Q: The target is antibiotic biosynthesis monooxygenase from Granulicella mallensis, possibly just one domain of it, and the binder is a 94-residue minibinder.

Target sequence: MIPLALVALVATTFGFNAATRAQDAPAASGAQGQVQSTGKNSAQEGNSMEAIGLLVLLEVRPGKEADAEAFLKSAQPLALNENGTLKWYAIKLGPGKFGIFDTFANEAGRNAHLTGEIAKALGARANELFATPPQIEKVEILASTPLKK

Starting binder: EPDYLKYRLSKQVEEDNSIDAILTIWDTKKDKMYFVPIYVDEDGKAEQDVIDSDGELYGKGVDGDDLSEELDENIKKIIKKFIKELKKLVKKLR

Computed backbone of the complex, before any changes:
Amino acid sequence: MIPLALVALVATTFGFNAATRAQDAPAASGAQGQVQSTGKNSAQEGNSMEAIGLLVLLEVRPGKEADAEAFLKSAQPLALNENGTLKWYAIKLGPGKFGIFDTFANEAGRNAHLTGEIAKALGARANELFATPPQIEKVEILASTPLKK
Amino acid sequence: EPDYLKYRLSKQVEEDNSIDAILTIWDTKKDKMYFVPIYVDEDGKAEQDVIDSDGELYGKGVDGDDLSEELDENIKKIIKKFIKELKKLVKKLR
Repeated sequence: MIPLALVALVATTFGFNAATRAQDAPAASGAQGQVQSTGKNSAQEGNSMEAIGLLVLLEVRPGKEADAEAFLKSAQPLALNENGTLKWYAIKLGPGKFGIFDTFANEAGRNAHLTGEIAKALGARANELFATPPQIEKVEILASTPLKK
Repeated sequence: EPDYLKYRLSKQVEEDNSIDAILTIWDTKKDKMYFVPIYVDEDGKAEQDVIDSDGELYGKGVDGDDLSEELDENIKKIIKKFIKELKKLVKKLR
């Protein structure tokens, strides 16, 4: 079993390939989760390959809102360089509350983002800008629509 | 645990009762964050990785074993604590 990262899959996105799981075919083959390959659920109506995402919530120290906003905006070019990051949004939720929402086709893209330049920049400025550790939630994208013109 | 270490755990229980989690640890003395993905399968075996905010990889391990000697001992204690808690949670779900 533990052979290795047969997993490419699930949860083993952070280079974590121990579980691997699953490449395969585990008990729940049609389930999602693990193997989000092409024939995956077809239920995706074909309007998006964005299967999973991250929601990051950030609480900013008093007096640092402008600096945090500028920092998040400055990360846009870094996100553009991440081939596995399909959409990336820096968002403001209210006074002192910001976030990032981004989407990926698979765990490999999500893991690359978590170990990429934005994550490094976030960590380097966390003590200056944030009052608490970032809250990072793995999410499954249930539906999305294309950008309208 | 020490006041200079702050942390937050986010977890999801999967349909097969496995748990996929991310533990974030912020070392406020070194101004460095650690991201610790943890996966616990339905049999209760845990796998973890540790990555810091500089992108440095500390290697993967099982059940909290194999944590790099370069990690602060208090950080290792926090990681092991959450792995133990997540393993207990999987046992309850069975």

What is the site like?

A: It spans a helical stretch of the target from Glu107 to Asn127, a loop from Phe130 to Pro134, and a strand from Gln135 to Glu140. All structures and outcomes here are computed rather than measured, so experiments could disagree. Mutations are always in the binder, and their contact partners are in the target.

Q: Before I put Arg8→Val/Glu15→Asp on the order sheet, does it hurt binding?

A: No, it is predicted to help, and becomes the current lead. The starting binder has no reliable placement, whereas this design docks with Val8, in its first strand, against target Pro133 and Gln135. A compact, strand-favoring side chain plausibly suits that proline surface. Asp15, in a loop, makes no lasting contact, though its contribution can't be separated out.

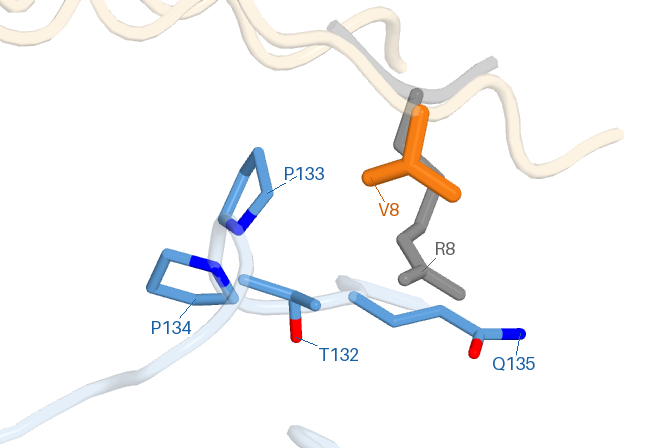
Arg8→Val beside target Pro133 and Gln135, with the old side chain gray, the new one orange and target residues blue. Here and below, any dashes link polar atoms that lie close in one sampled model; the discussion ignores those that don't recur across predictions.

Q: Would Lys6→Leu/Ile22→Gln disrupt binding?

A: Yes, severely in the prediction, which finds no dependable pose. Lys6 lies against target Pro133, albeit near the like-charged Arg61. Ile22, in the second strand, rests on Ile136 and Lys138, and polar glutamine may suit that hydrophobic contact poorly. Either mutation could be responsible.

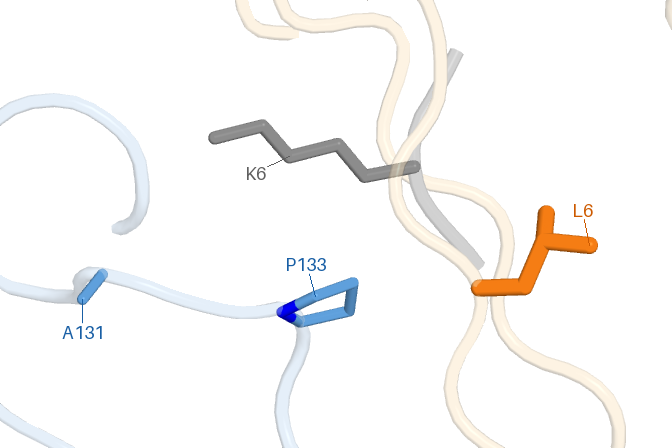
Lys6→Leu overlaid on the earlier pose, near target Ala131 and Pro133.

Q: Is Ser10→Ala/Asp31→Asn/Ser53→Asn an upgrade?

A: Yes, a predicted upgrade, and it takes over as the current lead with a shifted pose. Ala10 gives up serine's hydrogen bonds to target Ile136 and Glu137 but still rests on Glu137. In the third strand, Asp31 only grazes the target helix, while Asn31 hydrogen-bonds to the backbone of Gly123 and Ala124 and leans on Asn127. An amide can donate to backbone carbonyls, as a carboxylate cannot. Loop residue Asn53 also turns a glancing contact into a backbone hydrogen bond with Lys120 and packing against Gly123.

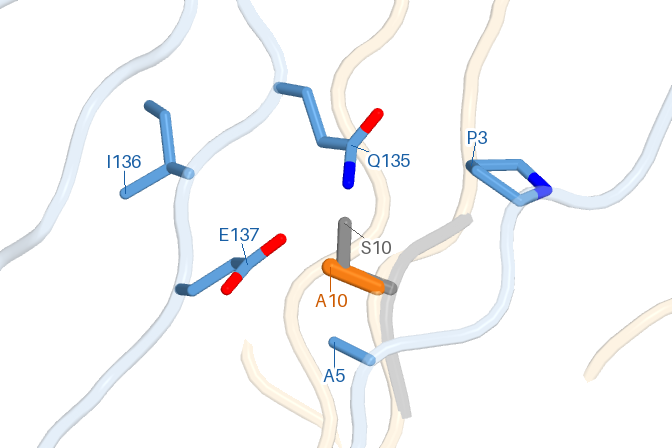
Ser10→Ala near target Ile136 and Glu137, with the old binder overlaid on the new pose.

Q: So if I introduce Ala21→Asp/Ile22→Ala/Thr28→Val/Asn31→Glu, does binding go down?

A: Yes, predicted binding drops steeply, with no convincing placement. Ala22 shortens the side chain that meets target Ile136 and Lys138, and Glu31 removes the amide serving the helix. Thr28 bonds to Asn127 through its backbone, and Ala21 has no regular partner. With four mutations, blame is uncertain.

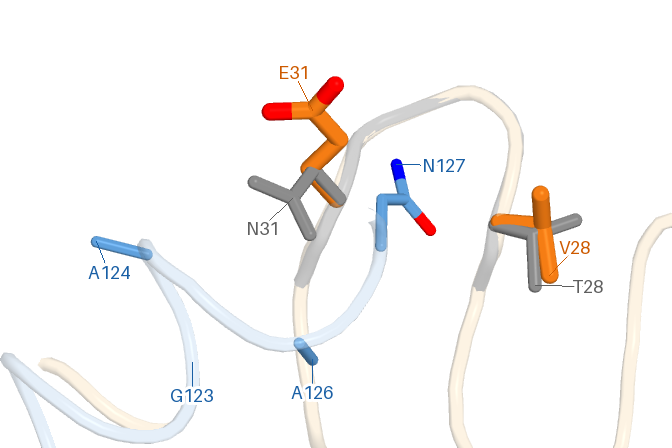
Asn31→Glu and Thr28→Val overlaid on the earlier pose, near target Gly123, Ala124 and Asn127.

Q: Does Gln12→Leu/Asp20→Glu hurt binding?

A: Yes, modelled binding suffers badly and the pose becomes uncertain. In the current lead, Gln12 just brushes target Lys138, and Asp20 forms a salt bridge with it. Glutamate keeps that charge, so these contacts don't explain so large a loss.

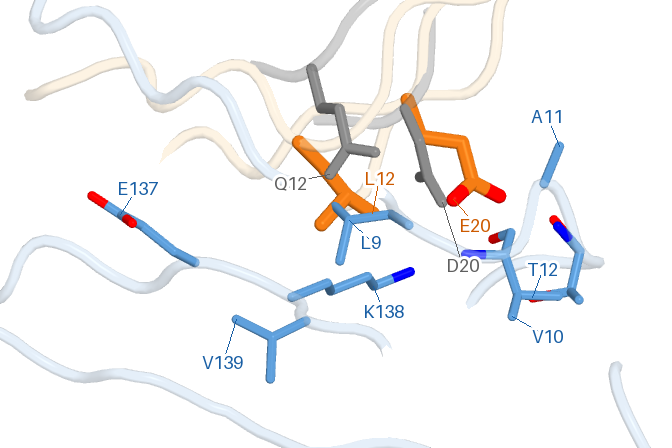
Gln12→Leu and Asp20→Glu overlaid on the earlier pose, near target Glu137, Lys138 and Val139.

Q: Would Val8→Arg/Ala10→Ser/Asn31→Asp disrupt binding?

A: Yes, the prediction is far worse, without a trustworthy pose. These reversions remove valine's packing against target Pro133 and Gln135, alter the contact with Glu137, and take away the amide at the helix. That supports the earlier substitutions as a group.

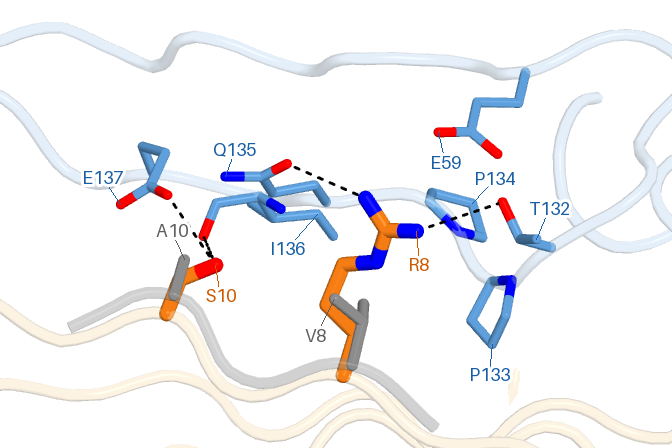
Val8→Arg and Ala10→Ser near target Pro133, Gln135 and Glu137.

Q: Is Glu14→Lys/Asp20→Glu/Asp66→Gly/Phe82→Gly an upgrade?

A: Yes, a computed upgrade that becomes the current lead, with some movement of the pose. Glu14 has no stable partner, but Lys14 forms a salt bridge with target Glu140. Glu20 keeps the bridge to Lys138, packs against it and also reaches Arg110, despite approaching the like-charged Glu107. Better charge pairing is a likely reason, and Glu20 is evidently tolerable in this company. Positions 66 and 82 make no sustained target contact before or after.

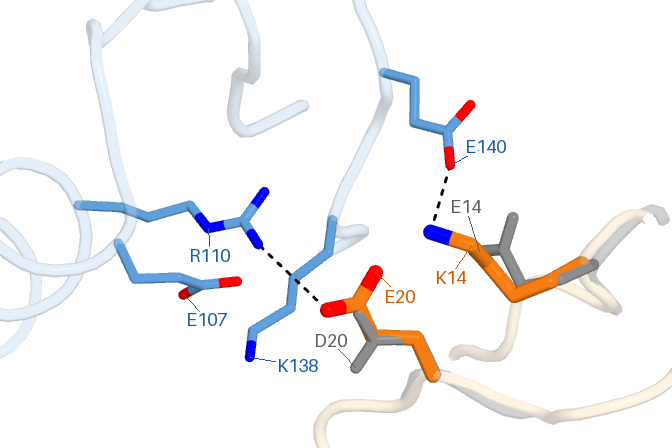
Asp20→Glu and Glu14→Lys near target Glu107, Arg110, Lys138 and Glu140, with the old binder overlaid on the new pose.

Q: If I introduce Gln12→Leu/Leu57→Ser, does binding go down?

A: Yes, it is expected to drop, so the current lead stays. Gln12 skims target Lys138 and Val139, while Leu12 packs against Glu137 and Val139 in a different pose. Position 57, in a loop, has no persistent contact either way, so the contacts leave the decline unexplained.

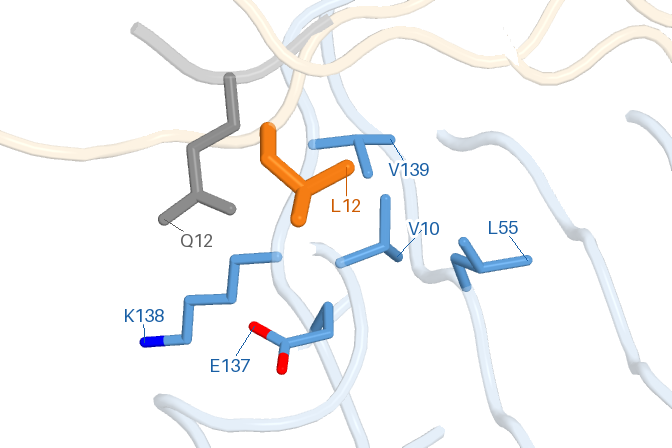
Gln12→Leu near target Glu137 and Val139, with the old binder overlaid on the new pose.

Q: Before I order Ala10→Ile/Asn31→Tyr, does it hurt binding?

A: Yes, predicted binding suffers greatly, and no clear pose emerges. Asn31 in the current lead hydrogen-bonds to the backbone of target Gly123, Ala124 and Asn127, which a bulky ring is unlikely to reproduce. Isoleucine may also crowd Glu137, where alanine fits.

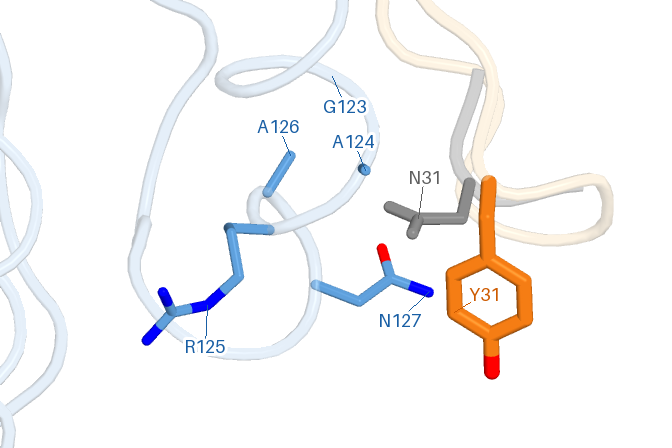
Asn31→Tyr overlaid on the earlier pose, near target Gly123, Ala124 and Asn127.

Q: Would Lys6→Ala/Trp26→Phe/Lys60→Val disrupt binding?

A: Yes, heavily, with the modelled placement no longer reliable. Trp26, in the second strand, nestles among target Ala126, Asn127, Phe130, Thr132 and Pro133, and hydrogen-bonds to Asn127. Phenylalanine is smaller and lacks the ring NH. Ala6 also trims the side chain lying on Pro133, while Lys60 has no firm contact to lose.

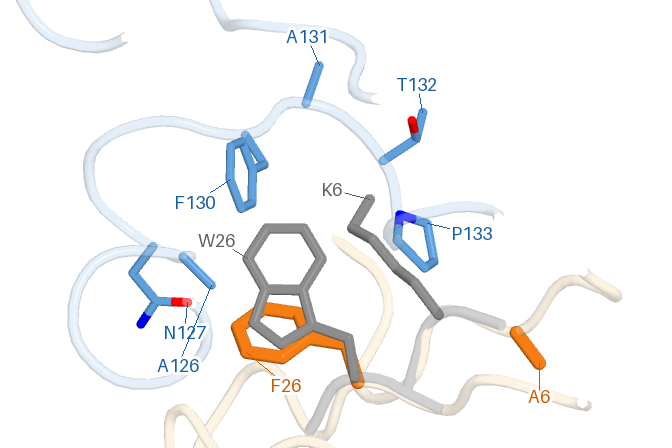
Trp26→Phe and Lys6→Ala overlaid on the earlier pose, near target Asn127, Phe130 and Pro133.

Q: Is Lys6→Arg/Val8→Arg/Asp49→Asn/Asp54→Val an upgrade?

A: No, a predicted downgrade, with a shifted pose. Arg6 stays on target Pro133 and adds a hydrogen bond to the Ala131 backbone. Arg8 keeps Gln135 but trades packing on Pro133 for hydrogen bonds to Thr132 and the Pro133 backbone. Positions 49 and 54 have little or no contact throughout. The new bonds may not repay the loss of valine's nonpolar fit.

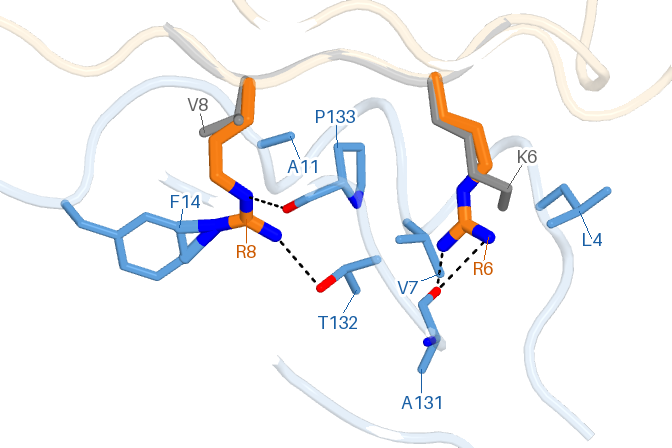
Val8→Arg and Lys6→Arg near target Ala131, Thr132 and Pro133, with the old binder overlaid on the new pose.

Q: So with Gln12→Lys/Trp26→Phe, does binding go down?

A: Yes, it falls sharply in the prediction. The binder adopts another pose, where Lys12 replaces glutamine's faint contacts with a salt bridge to target Glu137. Phe26 holds none of tryptophan's contacts. Both designs with Phe26 fare badly, which suggests tryptophan matters, although neither changes it alone.

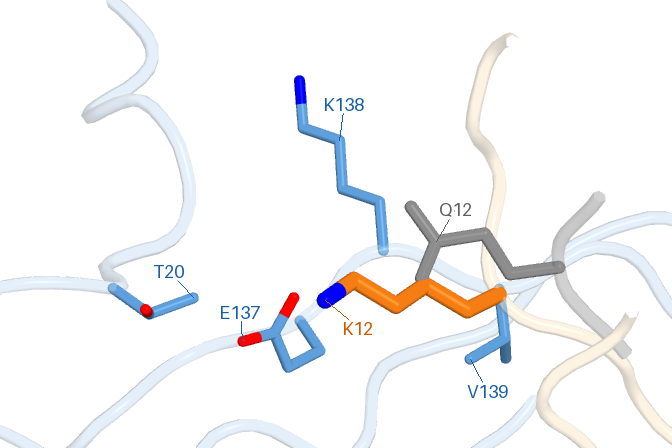
Gln12→Lys near target Glu137 and Lys138, with the old binder overlaid on the new pose.

Q: Does Ala10→Glu/Asn31→Phe hurt binding?

A: Yes, computed binding is far poorer, with no settled pose. Glu10 would put a negative charge beside target Glu137, and the Phe31 side chain cannot make asparagine's hydrogen bonds to the helix.

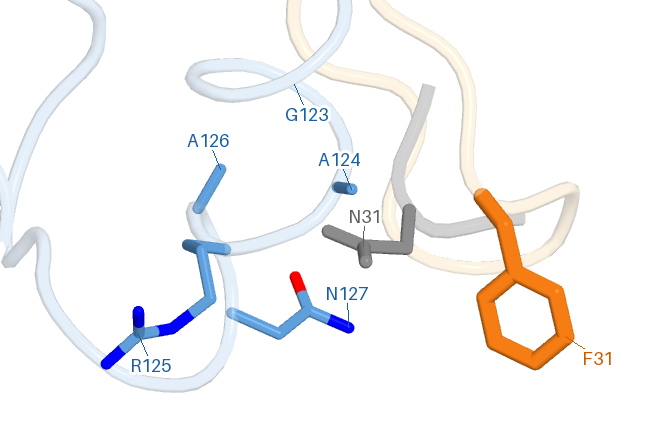
Asn31→Phe, from the Ala10→Glu design, overlaid on the earlier pose near target Gly123, Ala124 and Asn127.

Q: Would Ala10→Leu/Asn31→Phe disrupt binding?

A: Yes, the predicted disruption is again large and the pose doubtful. Leucine is uncharged, so repulsion from target Glu137 can't account for both results. Lost hydrogen bonds at position 31 could, as could excess bulk at position 10.

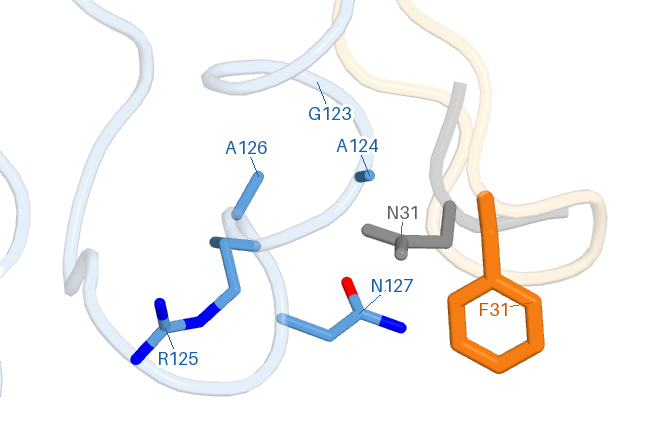
Asn31→Phe, from the Ala10→Leu design, overlaid on the earlier pose near target Gly123, Ala124 and Asn127.

Q: Is Lys11→Pro/Gln12→Leu an upgrade?

A: Yes, a modelled upgrade, and it becomes the current lead. Leu12 exchanges glutamine's light touch on target Lys138 and Val139 for packing against Glu140, and binder Ile22 gains contact with Leu114. Position 11 has no stable contact as either residue. Since Leu12 also appears in two poorer designs, context seems decisive; proline may reshape the strand so that leucine sits differently.

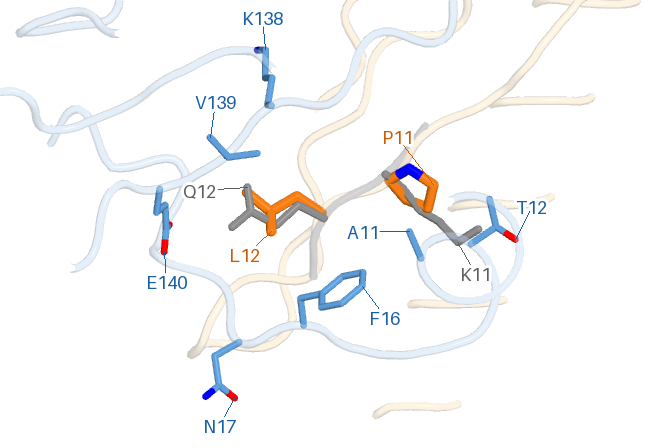
Gln12→Leu and Lys11→Pro near target Val139 and Glu140, with the old binder overlaid on the new pose.

Q: If I introduce Trp26→Ile/Met33→Gln, does binding go down?

A: Yes, expected binding plunges and no credible pose remains. Isoleucine offers neither tryptophan's broad ring nor its hydrogen bond to target Asn127. Glutamine also puts a polar group where Met33, in the third strand, lies against Pro134.

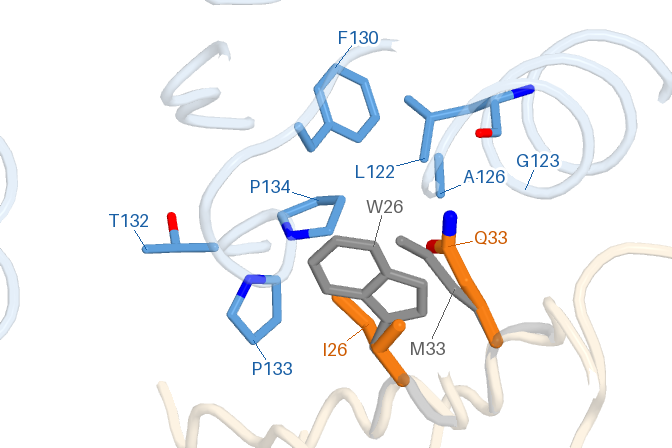
Trp26→Ile and Met33→Gln overlaid on the earlier pose, near target Ala126, Phe130, Pro133 and Pro134.

Q: Which design is best overall?

A: The one completed by Lys11→Pro/Gln12→Leu, predicted to be far better than the start, with a confidently modelled interface. It also carries Arg8→Val/Glu15→Asp, Ser10→Ala/Asp31→Asn/Ser53→Asn and Glu14→Lys/Asp20→Glu/Asp66→Gly/Phe82→Gly.

Final binder: EPDYLKYVLAPLVKDDNSIEAILTIWDTKKNKMYFVPIYVDEDGKAEQDVIDNDGELYGKGVDGDGLSEELDENIKKIIKKGIKELKKLVKKLR

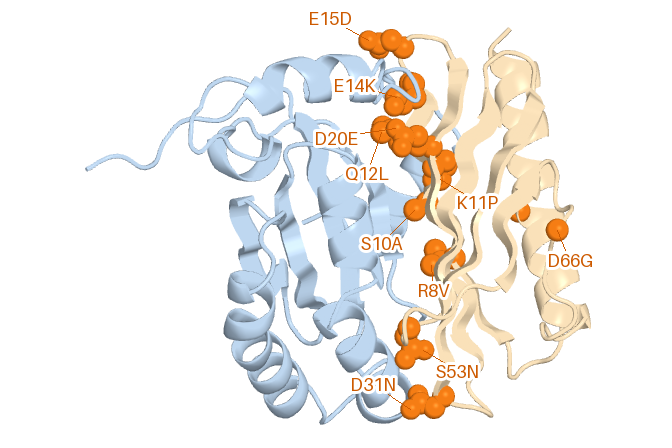
The final complex, with the target pale blue, the binder pale orange and side chains that differ from the start as orange spheres.

Q: What does this target want from a binder?

A: The predictions favor nonpolar packing across the target's loop and strand: binder Trp26 between Ala126 and Pro133, Val8 and the Lys6 chain on Pro133, Met33 on Pro134, Ile22 and Phe35 on Ile136, and small Ala10 against Glu137. At the target helix they favor hydrogen bonds, from the Asn31 amide and the backbones of Thr28 and Asn53. They also favor complementary charges, with binder Glu20 meeting Arg110 and Lys138, and Lys14 meeting Glu140. Leu12 is favored only alongside Pro11.

They disfavor shrinking Trp26, making position 22 small or polar, putting acids or aromatic rings in place of Asn31, enlarging Ala10 and restoring Arg8. Every design changes several residues at once, so each of these preferences remains an inference.